Mutating a minibinder against a Megamonas tail fiber protein domain

The target is the putative tail fiber protein gp53-like C-terminal domain-containing protein from Megamonas, possibly just one domain of it.

Target sequence: MVCYRLLISLGNSKLNEIKYNKYGYYCEFPNGLLIQWGRGKCYEYQRYPIPFTTAVSPVVSGGGKGASMVDIGSFSANGFSAHLSDGYGQHDSFYWIAIGY

Starting binder: SEEEERLVEELAEEFAREMKKAGDDDEEAAKRVYRRKYRRARRRFPDEDIETLLAIAFIQAAFASGNEEMIELAEEIIREMAN

Predicted starting complex, target first:
Amino acid sequence: MVCYRLLISLGNSKLNEIKYNKYGYYCEFPNGLLIQWGRGKCYEYQRYPIPFTTAVSPVVSGGGKGASMVDIGSFSANGFSAHLSDGYGQHDSFYWIAIGY
Amino acid sequence: SEEEERLVEELAEEFAREMKKAGDDDEEAAKRVYRRKYRRARRRFPDEDIETLLAIAFIQAAFASGNEEMIELAEEIIREMAN
């Protein structure tokens, strides 16, 4: 748990907005950092809302039924595929976030 | 750099471990971990935006946890970074 006061200092660059499209949410920062996140579906290629300049691997996880096994099948600047399962079967969907430039 | 990427990964793993161990109720333990990691990172990378790197590490750890409450907190942190 990161100290809230320190995170407030990071927010001093206040010209950025969280944007979204049908693929998810994204936020661009003045230094070129790009954070994108959302929900995806297993077996469906997840496009990043906007492309990164280089390939970025996401962090993915499932909620609910205990520990998830995560398999990032592929990733690029444009998106990724992932497959998550647990001891009871595969998940239908997952949470993801990708951070890069 | 690869060193910065390793630092973020190490911080994310530490945050994930501390969050799981303490739950959401042990804010003081989280502050101690944060201060220790901040001092180490500042010495090693004095010209880097350490606050941003630590925030990224926490956000990644929260998403990796699969815990919806932690993911919501991470989204709030992103909104504050943007504003």

All structures and outcomes here come from computation, and none from an assay.

The first mutant, F15L/E75D, is predicted to weaken binding. Binder F15 has no consistent target contact, while E75, in helix 4, lies against target W37. Aspartate offers less carbon chain to rest on that ring, but the mutant cannot be placed reliably on the target, so either mutation could be responsible. The starting design remains the running best.

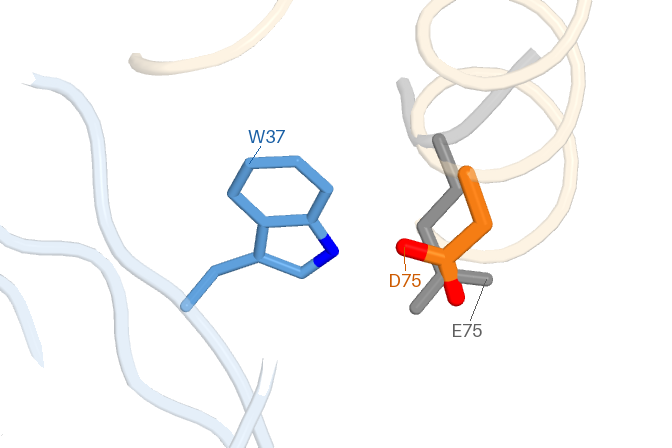
E75D beside target W37, with the old side chain in gray, the new one in orange and target residues in blue. Throughout, dashed lines are the polar contacts of just the one model drawn; the discussion ignores those that don't recur across predictions.

With I78V, predicted affinity decreases. Binder I78, in helix 4, also rests on target W37. Valine is one carbon smaller and may cover the ring less well, although the mutant's placement is uncertain. It is dropped.

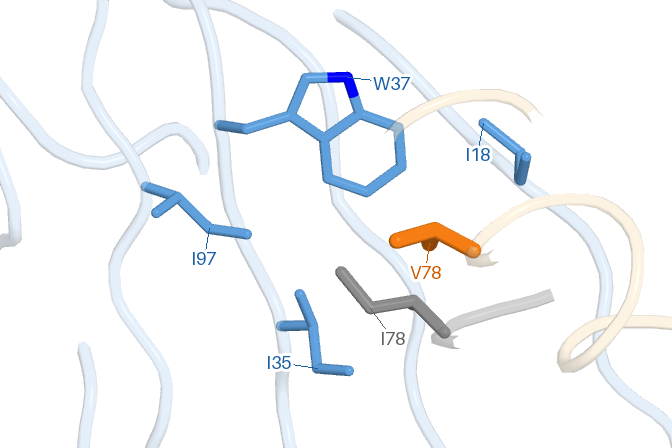
I78V with target I18, I35, W37 and I97.

Q60R/I71M leaves predicted affinity about the same. Binder Q60, in helix 3, contacts target V59 and I99, and I71, in helix 4, contacts target Y95. Both replacements are longer and flexible, but no dependable binding arrangement emerges, so this is weak evidence that they fit. Neither is kept.

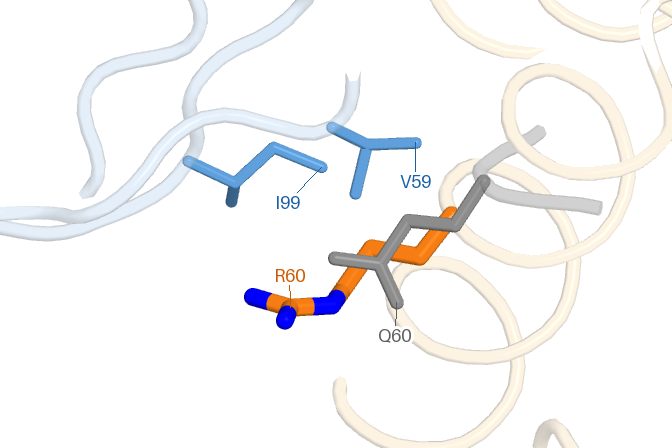
Q60R with target V59 and I99.

E9D/I59L is predicted to stabilize the complex. Binder position 9, in helix 1, has no regular target contact either way. In helix 3, I59 grazes target I97 and I99, whereas L59 grazes I35 and I97. Binder Y34 gains a contact with target L7, and F63 with target Y95. Leucine may seat the helix better on these nonpolar strand residues, though its effect cannot be separated from that of E9D. This mutant becomes the running best.

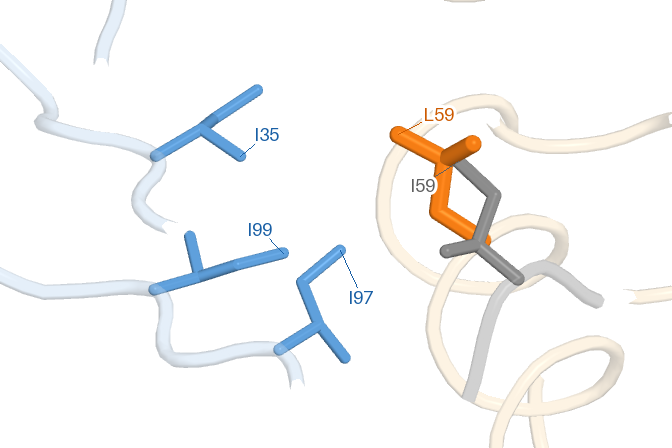
I59L with target I35, I97 and I99.

E48F lowers predicted affinity. Binder E48 sits in a loop with no steady target contact at this stage, and the mutant has no reliable placement, so the contacts do not explain the loss. The glutamate stays.

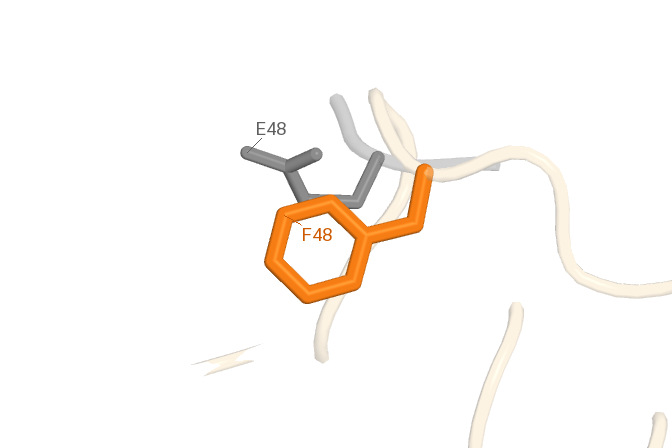
E48F, with no target residue near enough to draw.

Q60L/M81L is predicted to destabilize the complex severely. In the running best, binder Q60 contacts target I99. M81, near the end of helix 4, nestles against target L15 and shares a backbone hydrogen bond with it. Branched leucine may fit poorly where flexible methionine did, or may be awkward at position 60. With the mutant's placement unresolved, both are only possibilities, and it is discarded.

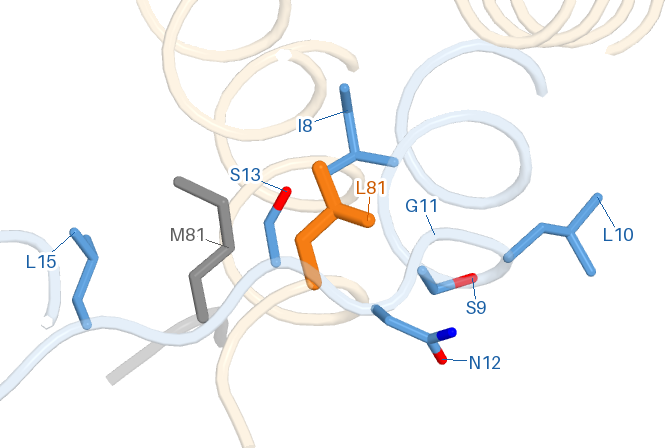
M81L laid onto the earlier design's pose, with target I8 through S13 and L15.

For K37Y, predicted affinity increases. Neither lysine nor tyrosine at this helix 2 position makes a consistent target contact, so the contacts offer no explanation. Y37 is carried forward in the new running best.

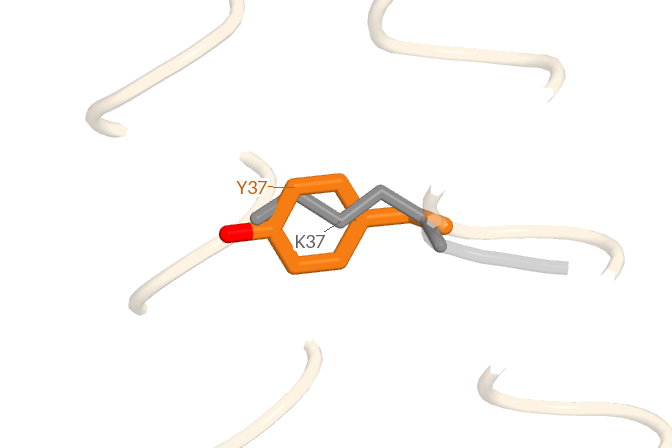
K37Y, with the old binder laid onto the new pose and no target residue near enough to draw.

L11R/Q60A is predicted to strengthen binding greatly. In helix 1, binder L11 has no steady contact, but R11 reaches target S9. In helix 3, Q60 presses on target I99, whereas A60 only brushes target V59 and I97. The binder shifts, so that its R44 hydrogen-bonds to the backbone of target I99 and its F45 settles on target L33 and I99. Alanine may make room for this arrangement, although the earlier arginine mutant scored no worse despite its bulk, and R11 could contribute as well. Both mutations enter the running best.

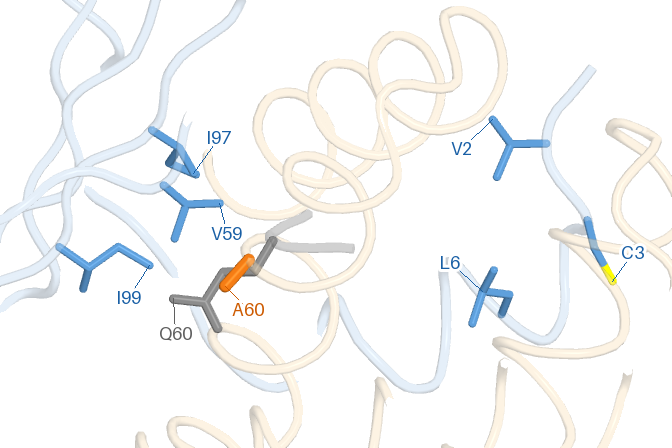
Q60A with target V2, C3, L6, V59, I97 and I99.

E48D/I71L is predicted to weaken binding. Binder E48 now hydrogen-bonds to target N31 and Y101 and lies against L33, but the shorter D48 reaches only Y101. L71 keeps the contact that I71 has with target Y95. The binder moves, F45 leaves target L33 and I99, E51 loses its backbone hydrogen bond to target S13, and R11 approaches the like-charged target R5. These changes probably outweigh new contacts from binder E51 and M81 to target S9 and L10. The pair is not kept.

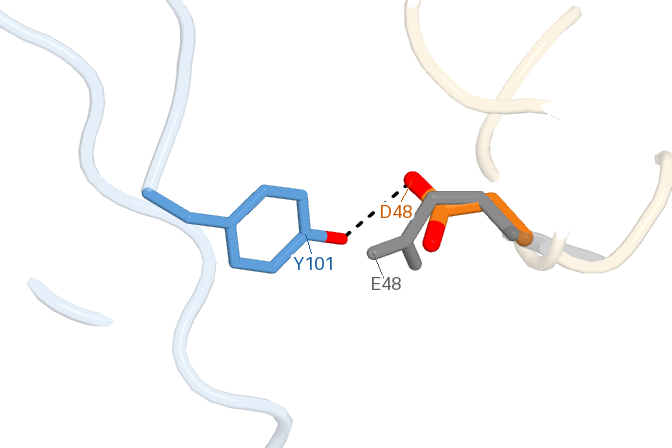
E48D near target Y101, with the old binder laid onto the new pose.

Y37I/F63V decreases predicted affinity. Binder Y37 by now brushes target V59, a contact that isoleucine lacks. F63, in helix 3, spans target W37, Y95, W96 and I97 and has a backbone hydrogen bond to S61, while V63 retains only Y95 and I97. Binder E68 also loses target Y95, and E51 its bond to target S13. Valine is probably too small for this aromatic patch, though Y37I may share the blame. Both aromatic residues stay.

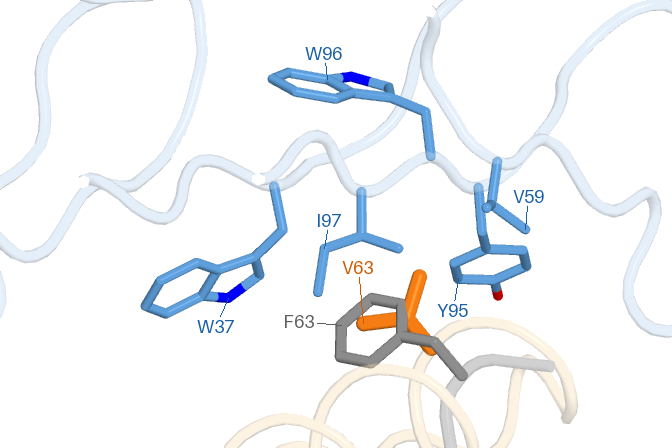
F63V with target W37, V59, Y95, W96 and I97.

S65L makes little difference to predicted affinity. This helix 3 position has no regular target contact with either side chain. Binder Y37 rests more fully on target V59 and G66 gains a backbone hydrogen bond to target S61, while I56 leaves target F29. These changes may offset one another, and serine is retained.

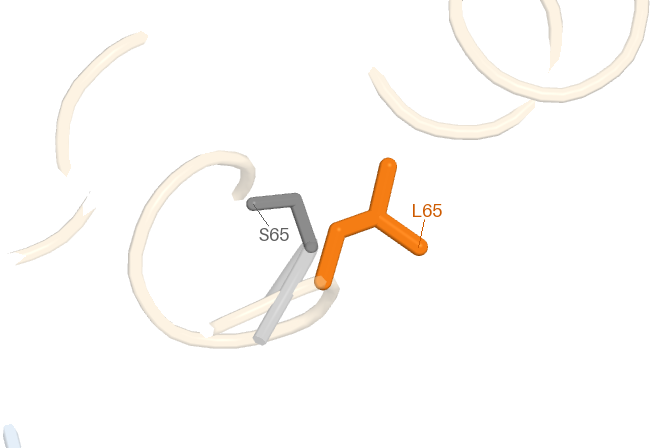
S65L, with no target residue near enough to draw.

With E51K, predicted binding is essentially unchanged. Binder E51, in helix 3, has a backbone hydrogen bond to target S13, whereas K51 merely skims target L7. As the binder shifts, its L59 gains target I99 and G66 bonds to target S61, but E48 leaves target L33, and T52 and I56 leave target F29. The charge here appears to matter little, and the running best stands.

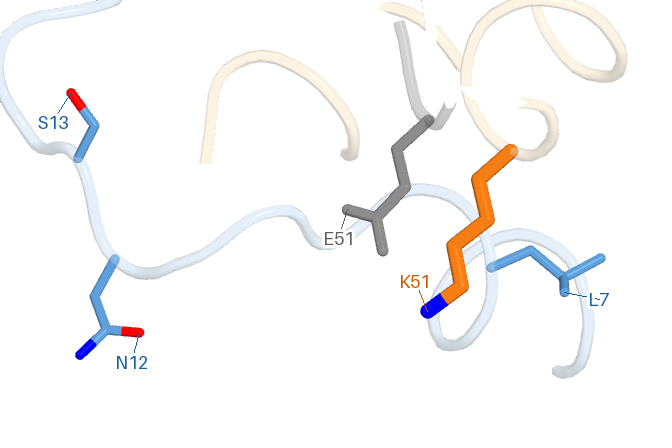
E51K with target L7, N12 and S13.

A64S/E76D is also predicted to be about neutral. In helix 3, binder S64 grazes target V59 and S61 just as alanine does. In helix 4, D76 lacks the contact that E76 makes with target V2. The binder moves, gaining the bond from G66 to target S61 but losing that from E51 to target S13, while its F58 and L73 leave target L6. These outlying contacts seem exchangeable, and neither mutation is adopted.

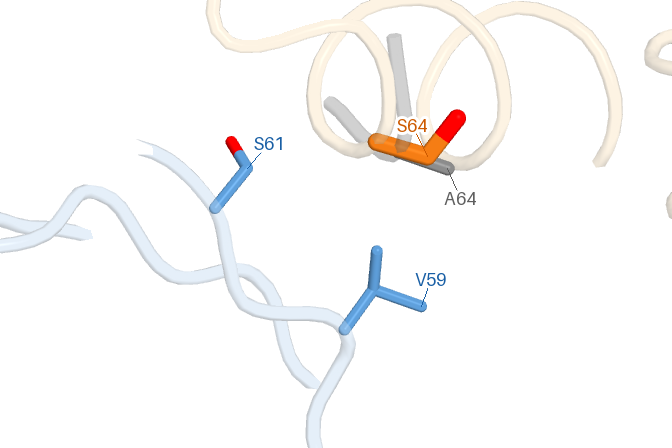
A64S with target V59 and S61.

R44K/E48D holds predicted affinity roughly level. In helix 2, binder K44 only skims target I99, without arginine's hydrogen bond to its backbone. D48 gives up target L33 but bonds to both N31 and Y101, and binder E68 gains a contact with target G63. Aspartate can thus serve at position 48, suggesting that the loss with E48D/I71L depends on I71L or the accompanying shift. The running best is unchanged.

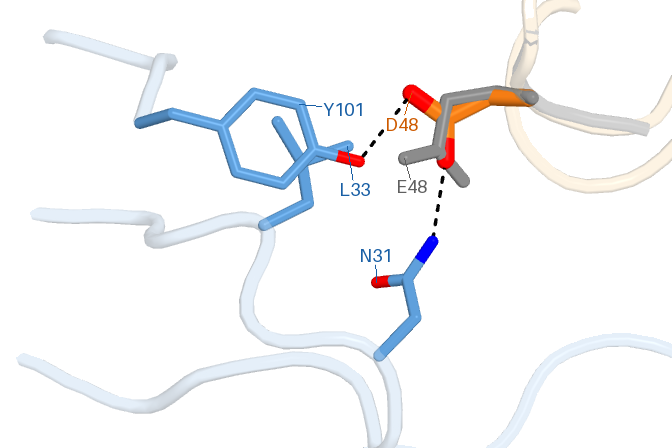
E48D with target N31, L33 and Y101.

For T52S/E80D, predicted affinity falls sharply. Binder T52, in helix 3, contacts target F29 and has a backbone hydrogen bond to S13, while S52 contacts target K14 instead. In helix 4, E80 lies against target L7, but D80 has no steady partner. The binder shifts, breaking the bonds from R44 to target I99 and E51 to target S13, and separating F58 from target L6. Each mutation removes a carbon from a side chain resting on a nonpolar residue, so either could loosen the fit. Both are dropped.

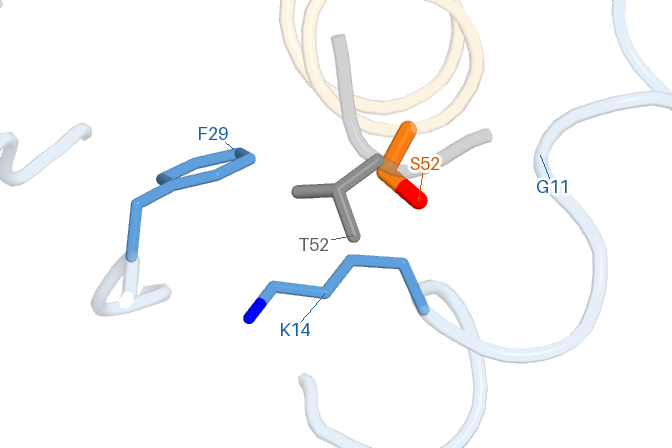
T52S with target G11, K14 and F29, with the old binder laid onto the new pose.

E51D/T52I has no appreciable effect on predicted affinity. Binder D51 only brushes target N12 and S13, I52 stays on target F29, and I56 leaves it. Both backbone hydrogen bonds to target S13 disappear, so they seem dispensable. Threonine and isoleucine share a branched shape that serine lacks, which may be what holds F29. This pair is not adopted.

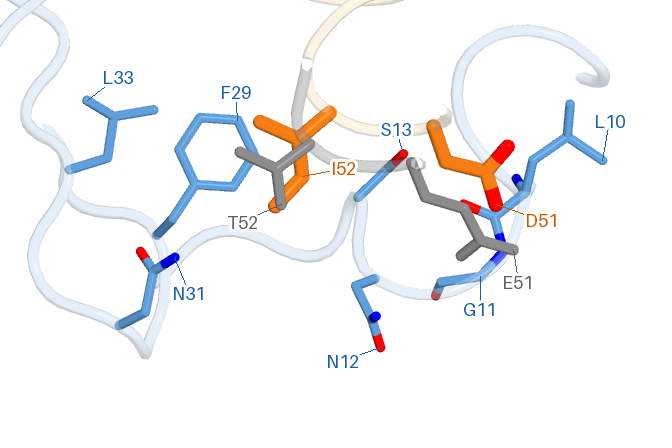
E51D/T52I with target L10 through S13, F29, N31 and L33.

The best design overall carries E9D/L11R/K37Y/I59L/Q60A and is predicted to bind far more strongly than the start, with a confidently modelled interface.

Final binder: SEEEERLVDERAEEFAREMKKAGDDDEEAAKRVYRRYYRRARRRFPDEDIETLLAIAFLAAAFASGNEEMIELAEEIIREMAN

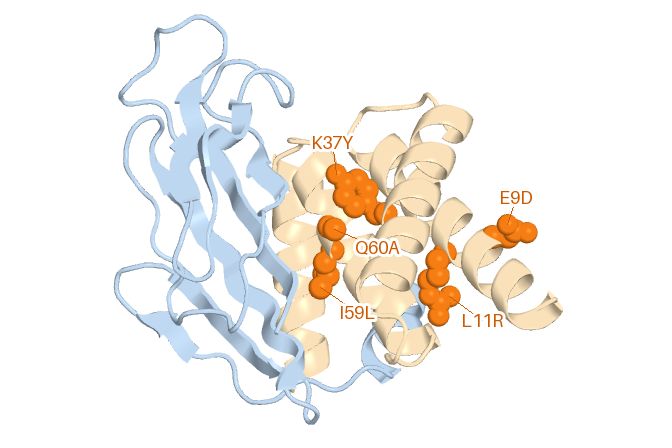
The final complex, with the target in pale blue, the binder in pale orange and side chains that differ from the start as orange spheres.

The predictions favor a binder that covers this target's aromatic and aliphatic residues with well-fitted side chains. That means a large aromatic at binder 63 for target W37, Y95, W96 and I97, isoleucine at 78 beside target W37 and I18, and phenylalanine at 45 over target L33 and I99. They also favor a branched residue at binder 52 against target F29, methionine at 81 against target L15, and an acid at 48 that can hydrogen-bond to target N31 and Y101. Alanine at binder 60 with arginine at 11 gives the largest predicted gain, and tyrosine at 37 and the D9/L59 pair help too.

Binder positions 44, 51, 64, 65 and 76 appear to tolerate the substitutions tried. The predictions argue against valine at 78 and phenylalanine at 48. They also caution against shortening binder 52, 63, 75 or 80 and against leucine at 60 or 81, though each of those mutations is tested only with a partner.